# Editing a nanobody against a molybdopterin synthase subunit

The target is the molybdopterin synthase sulfur carrier subunit from Bacteroidota.

Target sequence, possibly a single domain: MAIEIVAFGKISEVTGTGLQAEGPDTTEALQQWLHNRYPALQQMRYCIAVNQQIVNSHIPLPDGAQVALLPPFSGG

Starting nanobody, the initial baseline, numbered sequentially: QVQLVESGGGLVQPGRSLRLSCAASGYSISTKIAAWYRQAPGKQRELVASIFSSGWAVYADSVKGRFTISRDNGKNTVYLQMNSLKPEDTAVYYCNVGLNTYWGQGTQVTVSS

Co-folded model of the target and the binder:
Amino acid sequence: MAIEIVAFGKISEVTGTGLQAEGPDTTEALQQWLHNRYPALQQMRYCIAVNQQIVNSHIPLPDGAQVALLPPFSGG
Amino acid sequence: QVQLVESGGGLVQPGRSLRLSCAASGYSISTKIAAWYRQAPGKQRELVASIFSSGWAVYADSVKGRFTISRDNGKNTVYLQMNSLKPEDTAVYYCNVGLNTYWGQGTQVTVSS
């Protein structure tokens, strides 16, 4: 099943606001998938959030996972 | 076939509230990301809020703290509660479910004194 992704802020100017990814089964694989498809993301700071948590480590992504791409934490 | 019908828009004064509804048919919203978008005249459509199947909600910075997205899976409906409305919130508001490319006619929100 495809991973559903929403993107906010300047990230959406690169990826669009909604996209689907097939294949990635970890957050590391998803990041690689994103960078391959949208090389400009390598020049940007962004966070991957899954299950209401910003993910700092590589974790598994189940089939049909729902992911947010968020601007980096600022102001705080 | 997916059908999304937005309603609840109107003309309101700054500082007032509106609640938008998005009724979905032909497609269950319970397992999908639902979202509200808006497009002002002459501007690009922007994502305002998303709600995940878990109930987790994420917002654009411009509306955070003022808008609340919610869902009622029993009615197959998505809501947007818009508080403390500003003239810059004036736009046609559209909902989307499951990241599909189909867009309805939207509902107009106008915030003006």
């Amino acid at each position: 099943m495809a991973i559903e992704i929403v993107a906010f802020g300047k990230i959406s100017e690169v990826t669009g606001t909604g996209l689907q990814a097939e294949g990635p089964d970890t957050t590391e694989a998803l990041q690689q998938w994103l960078h391959n498809r949208y090389p400009a993301l390598q020049q940007m700071r962004y966070c991957i959030a899954v299950n209401q948590q910003i993910v700092n480590s590589h974790i598994p992504l189940p089939d049909g996972a729902q992911v947010a791409l968020l601007p980096p934490f600022s102001g705080g | 076939q997916v059908q999304l019908v937005e309603s609840g828009g109107g003309l309101v004064q700054p500082g007032r509230s509106l609640r938008l509804s998005c009724a979905a048919s032909g497609y269950s919203i319970s397992t999908k990301i639902a979202a509200w978008y808006r497009q002002a005249p002459g501007k690009q459509r922007e994502l305002v809020a998303s709600i995940f199947s878990s109930g987790w909600a994420v917002y654009a910075d411009s509306v955070k703290g003022r808008f609340t997205i919610s869902r009622d899976n029993g009615k197959n409906t998505v809501y947007l509660q818009m508080n403390s409305l500003k003239p810059e919130d004036t736009a046609v508001y559209y909902c989307n479910v499951g990241l599909n490319t189909y867009w309805g006619q939207g509902t107009q929100v106008t915030v003006s004194s």

All structures and binding effects here, however believable, are computed predictions and have not been measured.

Design 1. What does F52E, in the binder's CDR2 loop, do? Prediction: The design ranks far worse than the baseline. Phe52 lies against target Val6, Gln66, Val67 and Ala68, and with glutamate there the model finds no reliable binding arrangement. This patch of strands is largely nonpolar, so it probably suits an aromatic ring much better than a charge that must shed its water.

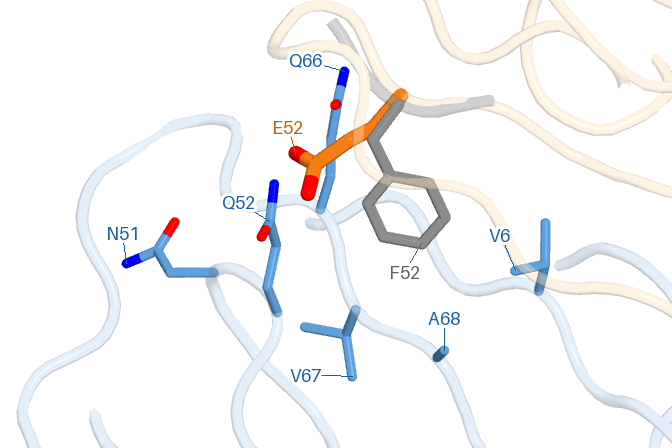
F52E is overlaid on the earlier design's pose, with the old side chain gray, the new one orange, and target residues including Val6, Gln66 and Ala68 blue. Throughout, dashed lines are the polar contacts of just the one model drawn; some don't hold up in repeat predictions, and the text doesn't count them.

Design 2. How does the binder respond to Y59F, which removes a hydroxyl from CDR2? Prediction: Its rank is about the same, and the baseline stays. Either ring only grazes target Phe8, so the hydroxyl appears to contribute little to the interface.

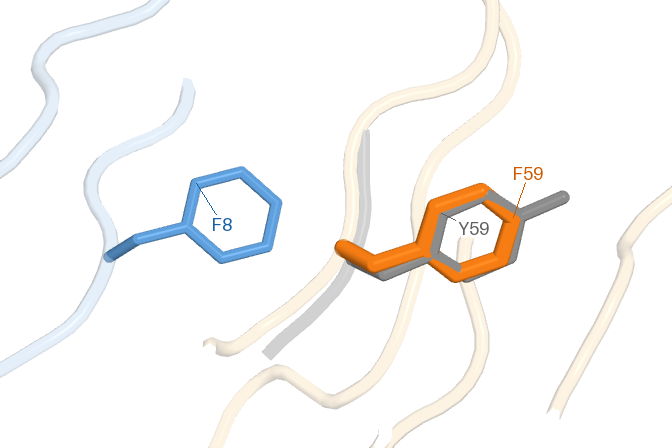
Y59F is shown beside target Phe8.

Design 3. What happens when F52M in CDR2 is paired with G98E in CDR3? Prediction: Binding is far less likely, by the model, which cannot place the binder with confidence. Methionine replaces the flat ring on target Val6 and Gln66 to Ala68 with a flexible chain. Glutamate adds bulk and negative charge where Gly98 just reached target Glu4 and Gln20. Either edit could be responsible, and neither is kept.

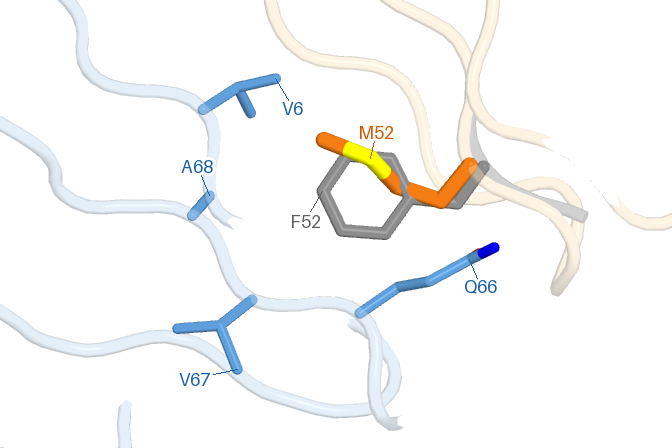
F52M is laid onto the earlier pose, among target Val6, Gln66, Val67 and Ala68.

Design 4. Does V58I, a slightly larger side chain in CDR2, change the ranking? Prediction: It stays about level, so valine remains. Val58 rests on target Phe8, and isoleucine keeps that contact while also reaching target Leu70. An added nonpolar contact does not always bring a better rank.

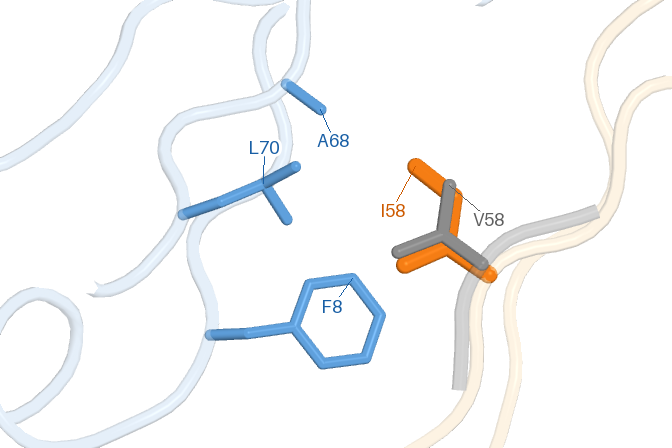
V58I appears with target Phe8, Ala68 and Leu70.

Design 5. What follows from S53R/L99V, in CDR2 and CDR3? Prediction: Predicted affinity is higher, and this design becomes the baseline. Arg53 keeps the backbone hydrogen bond to target Gln66. It gives up serine's other bond to that residue, but lies along it and reaches the backbone of target Gly64 with a new hydrogen bond. Leu99 packed against target Glu4, whereas Val99 also meets Gly18, Leu19 and Gln20, and binder Gly98 gains a backbone hydrogen bond to Gln20. The shorter, strand-favoring valine may let CDR3 settle closer to the target strand, though the two edits' contributions cannot be separated.

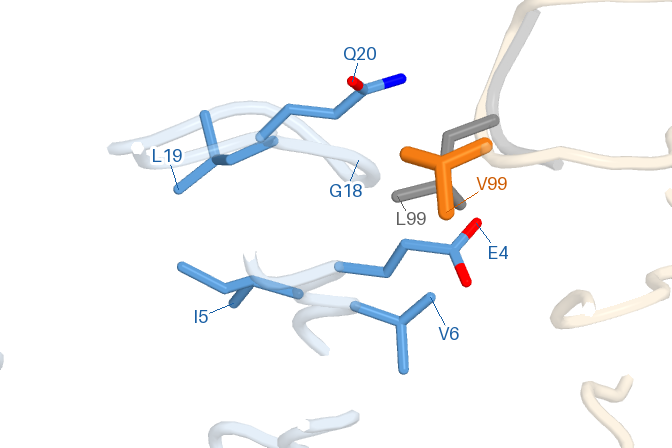
L99V is shown with target residues including Glu4, Gly18, Leu19 and Gln20.

Design 6. How does I33L/F52L/Y59L/V99I, spanning all three CDRs, fare? Prediction: It ranks far worse, yields no trustworthy complex, and is dropped. In the baseline, binder Ile33 covers target Glu4, Val6 and Gln66, Phe52 shares the last two, and Val99 fits against Glu4 and Gly18 to Gln20. Tyr59 is peripheral. Every replacement is nonpolar, which suggests that shape matters here as well as hydrophobicity, but no single edit can be blamed.

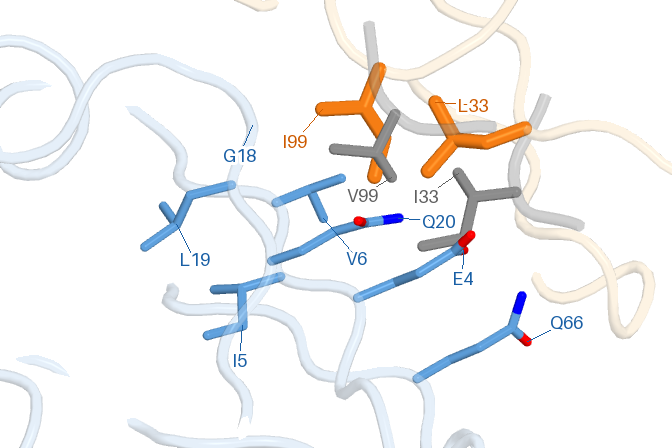
V99I and I33L appear with target residues including Glu4, Val6, Gln20 and Gln66.

Design 7. What is the effect of T31I/I33A/S50D/R53A, in CDR1 and CDR2? Prediction: Predicted affinity is lower, and the baseline stands. Binder position 31 loses its backbone hydrogen bond to target Gln66, and Ala53 loses arginine's bonds to Gly64 and Gln66. Ala33 trades isoleucine's packing for a backbone bond to target Glu4, while Asp50 puts a charge against nonpolar target Val6. Elsewhere, binder Tyr37 loses its hydrogen bond to target Thr17, and Phe52 leaves target Ala68. New contacts, including a bond from binder Ser54 to Gln66, apparently do not make up for these losses.

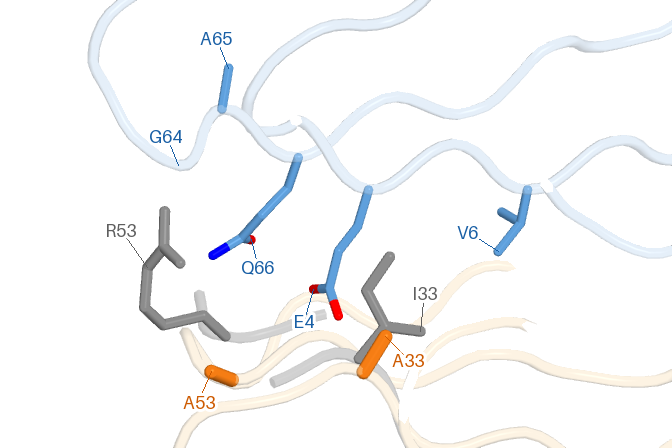
I33A and R53A are drawn with target Glu4, Val6, Gly64, Ala65 and Gln66.

Design 8. What does Y59M do, exchanging a CDR2 ring for a flexible chain? Prediction: Predicted affinity is essentially unchanged, and tyrosine stays. Methionine skims target Phe8 just as tyrosine does, so this position does not seem to need an aromatic ring.

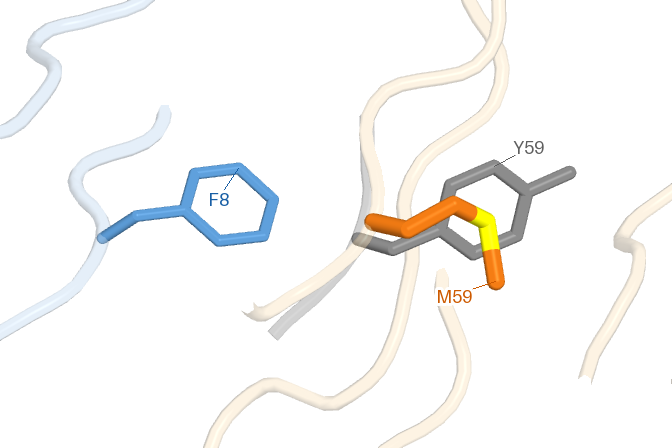
Y59M is drawn next to target Phe8.

Design 9. Where does W56L, in CDR2, rank? Prediction: It ranks worse and is not kept. Trp56 spreads over target Ala49, Gln52, Ala68 and Leu70, while leucine reaches only the polar Asn51 and Gln52. Binder Phe52 also loses target Val6, although binder Leu47 picks up Val6 and Val58 picks up Ala68. Leucine is probably too small to span the surface that the indole ring covers.

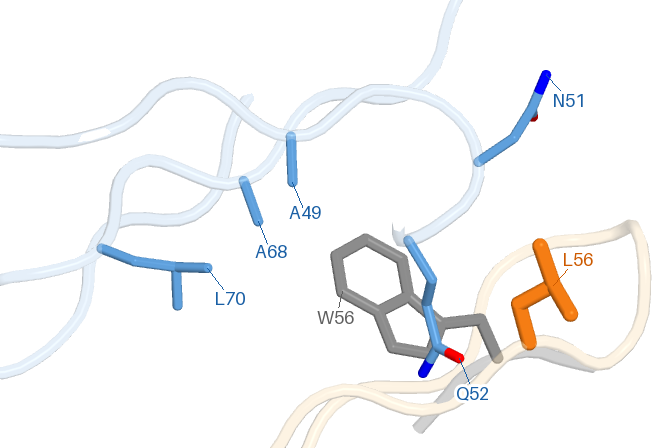
W56L is shown among target Ala49, Asn51, Gln52, Ala68 and Leu70.

Design 10. What comes of combining two CDR2 edits as F52L/Y59F? Prediction: The design is far less likely to bind, by the model, and is discarded. No dependable complex emerges. Y59F alone made little difference on the starting design, so F52L is the likelier cause. Branched leucine may be unable to reproduce the broad, flat contact of Phe52 with target Val6, Gln66, Val67 and Ala68.

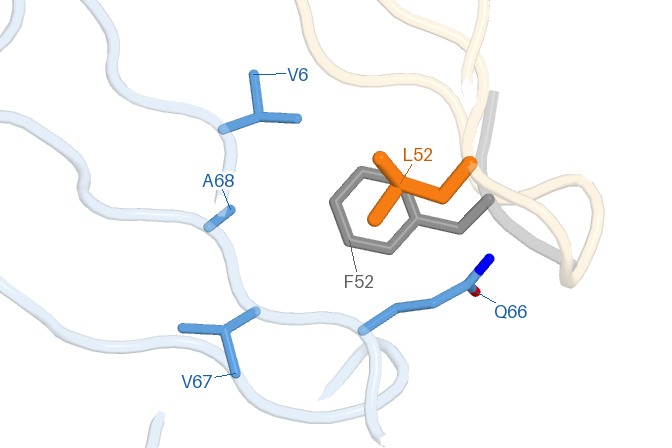
F52L appears with target Val6, Gln66, Val67 and Ala68.

Design 11. How does T31G/K32D/I33N/N100V, in CDR1 and CDR3, compare with the baseline? Prediction: It ranks far worse, so none of it carries forward. Gly31 loses the backbone bond to target Gln66, Asp32 brings a negative charge near target Glu4, and Asn33 replaces nonpolar packing with a hydrogen bond to Glu4. Val100, like the asparagine before it, hardly meets the target. Binder Arg53 gains a salt bridge to Glu4 but loses its backbone bond to Gln66, and Phe52 comes off target Val67 and Ala68. Charge repulsion and lost packing plausibly outweigh the new polar contacts.

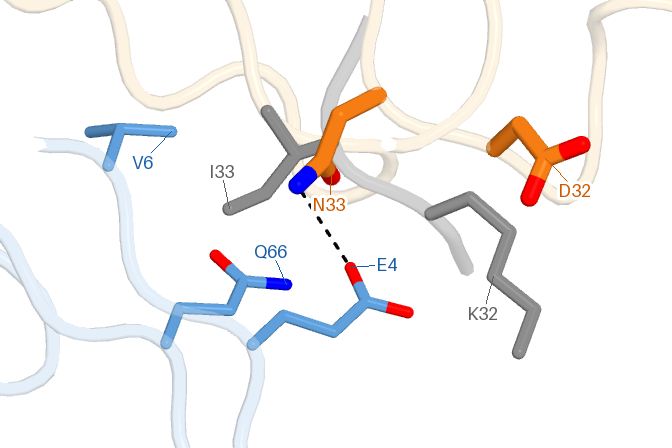
I33N and K32D are shown near target Glu4, Val6 and Gln66.

Design 12. What does the model make of T31S/R53E/S54N/G98L, which alters every CDR? Prediction: Binding is far less likely, with no convincing placement of the binder, and the baseline holds. Three of the edited positions made hydrogen bonds: Thr31 to target Gln66, Arg53 to target Gly64 and Gln66, and Gly98 to target Gln20. Ser54 only brushed target Gln52. The charge reversal at 53 or the bulk at 98 could disrupt those bonds, but neither is tested alone.

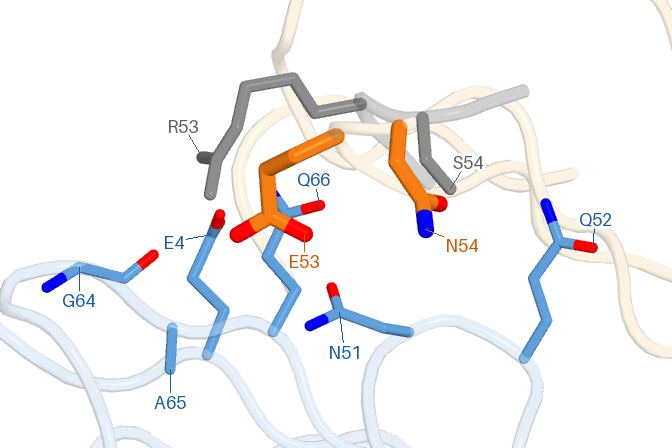
R53E and S54N are overlaid on the earlier pose, with target residues including Gln52, Gly64 and Gln66.

Design 13. What happens when G98A adds a methyl group to CDR3? Prediction: The design ranks better and becomes the baseline, carrying S53R/L99V with it. Glycine and alanine make the same backbone hydrogen bond to target Gln20, so the contacts at this position do not explain the gain. One possibility is that alanine, being less flexible, helps hold the loop in its bound shape.

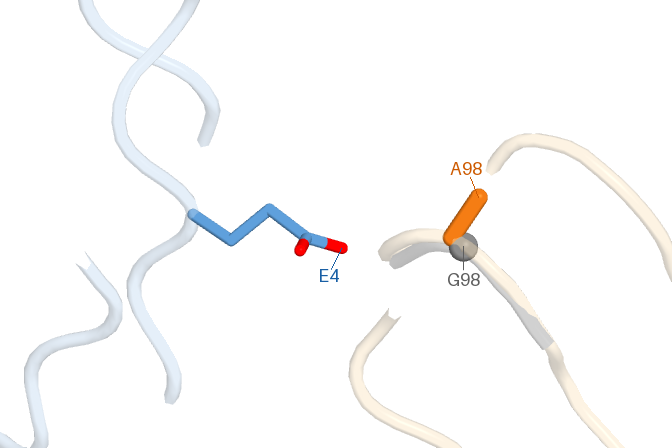
G98A is drawn with target Glu4.

Design 14. How does Y59T, a small polar residue in CDR2, affect the binder? Prediction: By the model it is about as likely to bind as before, and the baseline is unchanged. Threonine has the same glancing contact with target Phe8 as tyrosine, in keeping with the tolerance for phenylalanine and methionine here.

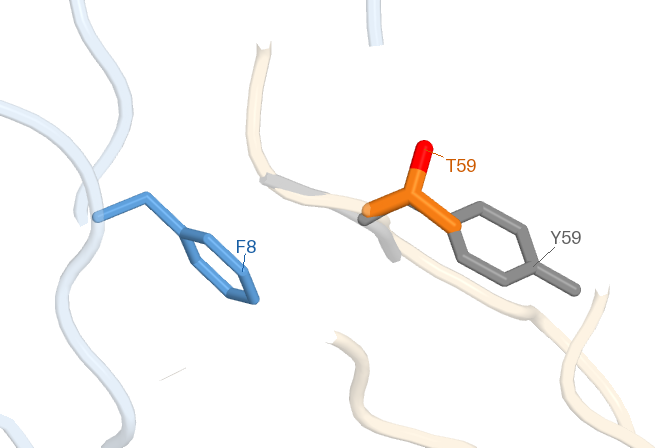
Y59T appears beside target Phe8.

Design 15. What results from F52Y/W56L/N100Y/T101R, in CDR2 and CDR3? Prediction: The rank is far worse, the model settles on no clear complex, and the edits are dropped. Tyr52 adds a hydroxyl at a largely nonpolar patch, and W56L has already ranked worse alone. The CDR3 edits replace Asn100, which hydrogen-bonds to the backbone of target Gly18, and Thr101, which bonds to target Gln20, with much larger residues. Several of these changes may contribute.

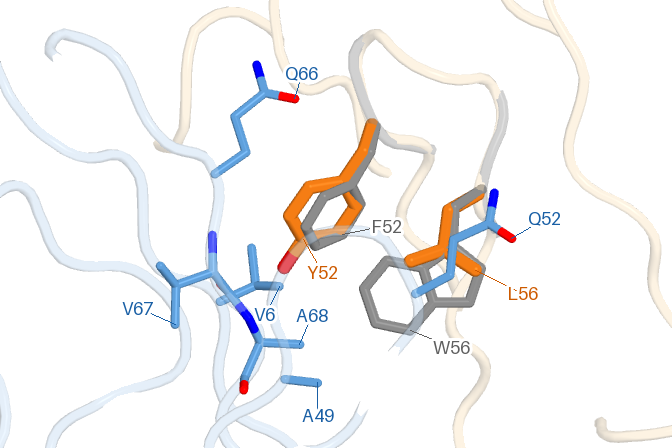
F52Y and W56L are laid onto the earlier pose, with target residues including Val6, Ala49, Gln52 and Ala68.

Design 16. What does W56N, in CDR2, do by itself? Prediction: Predicted affinity is far lower, and tryptophan stays. Asparagine touches target Gln52 and hydrogen-bonds to it, but gives up the packing of Trp56 on target Ala49 and Ala68. Together with the leucine result, this suggests that broad nonpolar coverage is worth more here than an added hydrogen bond.

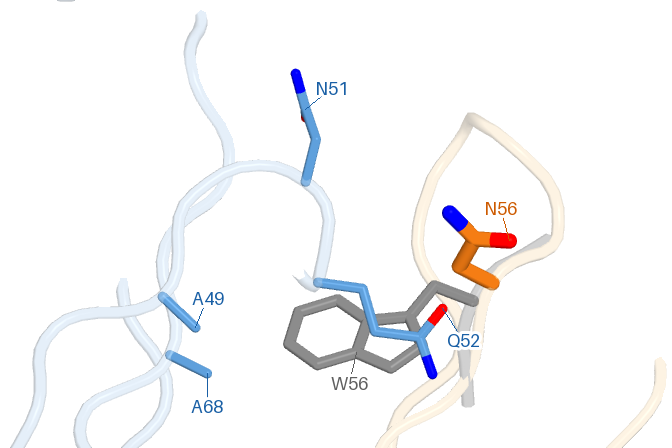
W56N is shown with target Ala49, Asn51, Gln52 and Ala68.

Design 17. How does S28T/T31Q/Y59T/N100L, spread over the three CDRs, fare? Prediction: It ranks better, and all four edits enter the baseline. Position 28 has no lasting contact with the target before or after, Gln31 keeps the backbone bond to target Gln66, and Thr59 still only grazes target Phe8. Leu100 stays against target Gly18 but loses asparagine's hydrogen bond. These contacts offer no clear reason for the gain. Y59T was neutral alone, which points toward the other edits or their combination.

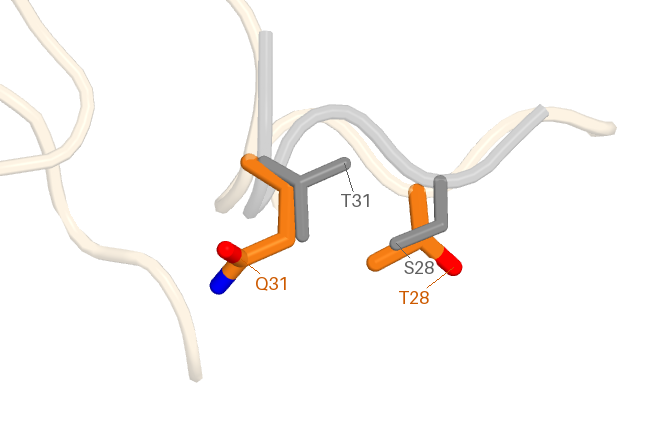
T31Q and S28T are shown with no target residue near enough to draw.

Design 18. What is the outcome of S50Y/W56N/T59E/T101L, in CDR2 and CDR3? Prediction: The design is far less likely to bind, by the model, and is set aside with no credible bound structure. W56N was very costly alone and may be enough to explain this. In addition, tyrosine could crowd the spot where Ser50 meets target Phe8, Glu59 adds charge near that ring, and leucine's side chain cannot replace the hydrogen bond from Thr101 to target Gln20.

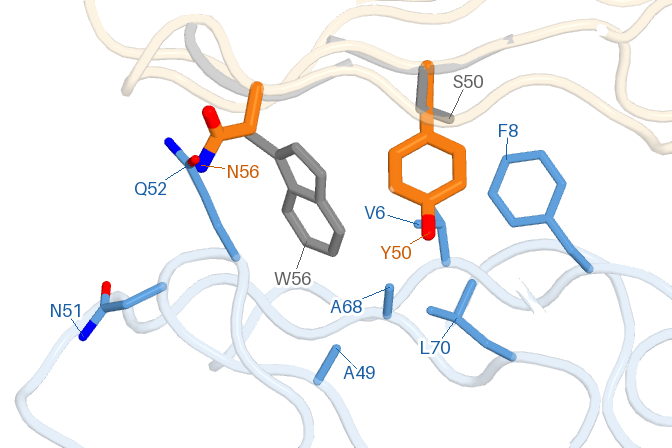
W56N and S50Y are overlaid on the earlier pose, with target residues including Phe8, Ala49, Gln52 and Ala68.

Design 19. Where does R53S/A98D, in CDR2 and CDR3, leave the binder? Prediction: It ranks far worse, and the baseline is retained. Ser53 hydrogen-bonds to target Gln66 as it did at the start, but lacks arginine's packing there and its bond to target Gly64. Asp98 preserves the backbone bond to target Gln20 while placing a negative charge close to target Glu4. Repulsion probably adds to the loss of arginine's contacts, though their shares are unknown.

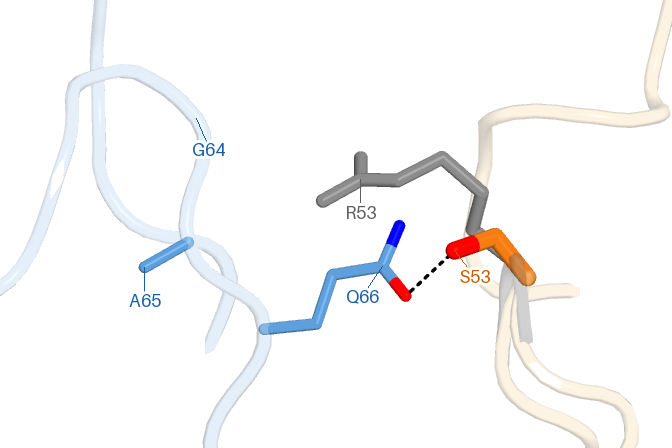
R53S appears with target Gly64, Ala65 and Gln66.

The best design overall is design 17, which carries S28T/T31Q/S53R/Y59T/G98A/L99V/N100L. It ranks far better than the starting nanobody, and its interface is predicted with confidence.

Final sequence: QVQLVESGGGLVQPGRSLRLSCAASGYTISQKIAAWYRQAPGKQRELVASIFRSGWAVTADSVKGRFTISRDNGKNTVYLQMNSLKPEDTAVYYCNVAVLTYWGQGTQVTVSS

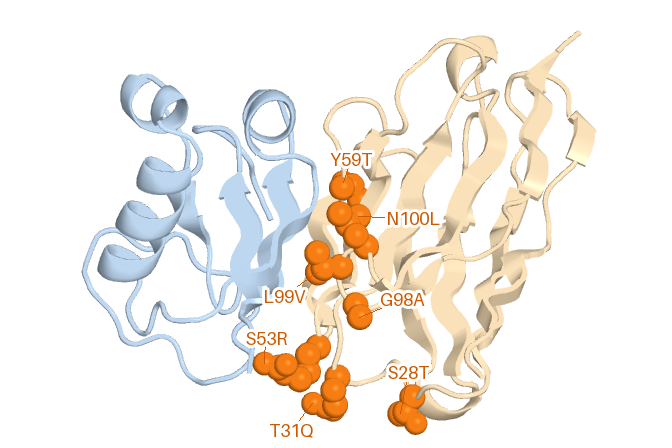
The whole final complex is shown with the target pale blue, the binder pale orange, and side chains that differ from the start as orange spheres.

Against this target, the predictions favor a binder that covers the exposed strands with well-fitted nonpolar side chains. The clearest preferences are for phenylalanine at binder position 52, over target Val6 and Gln66 to Ala68, and tryptophan at 56, over target Ala49, Gln52 and Ala68. Binder Ile33 extends this patch, although it is only ever changed alongside other residues. Binder Leu47, Ser50, Val58 and Ala60 surround target Phe8, and the framework's Tyr37 hydrogen-bonds to target Thr17.

Around that core, the favored designs hydrogen-bond to two stretches of the target. Binder position 31 and Arg53 make backbone bonds to target Gln66, with arginine also reaching Gly64. In CDR3, compact Ala98 and Val99, along with Thr101, bond to target Gln20. Arg53 and Val99 are supported as a pair, while alanine at 98 improves the ranking by itself. Binder position 59 accepts varied uncharged side chains, and 58 takes valine or isoleucine.

The predictions argue against smaller or more polar replacements for binder Phe52 and Trp56. With less certainty, because the edits come in groups, they also disfavor acidic residues at binder positions 32 and 98 near target Glu4, bulky residues at 98, and giving up the packing of Ile33 for a hydrogen bond.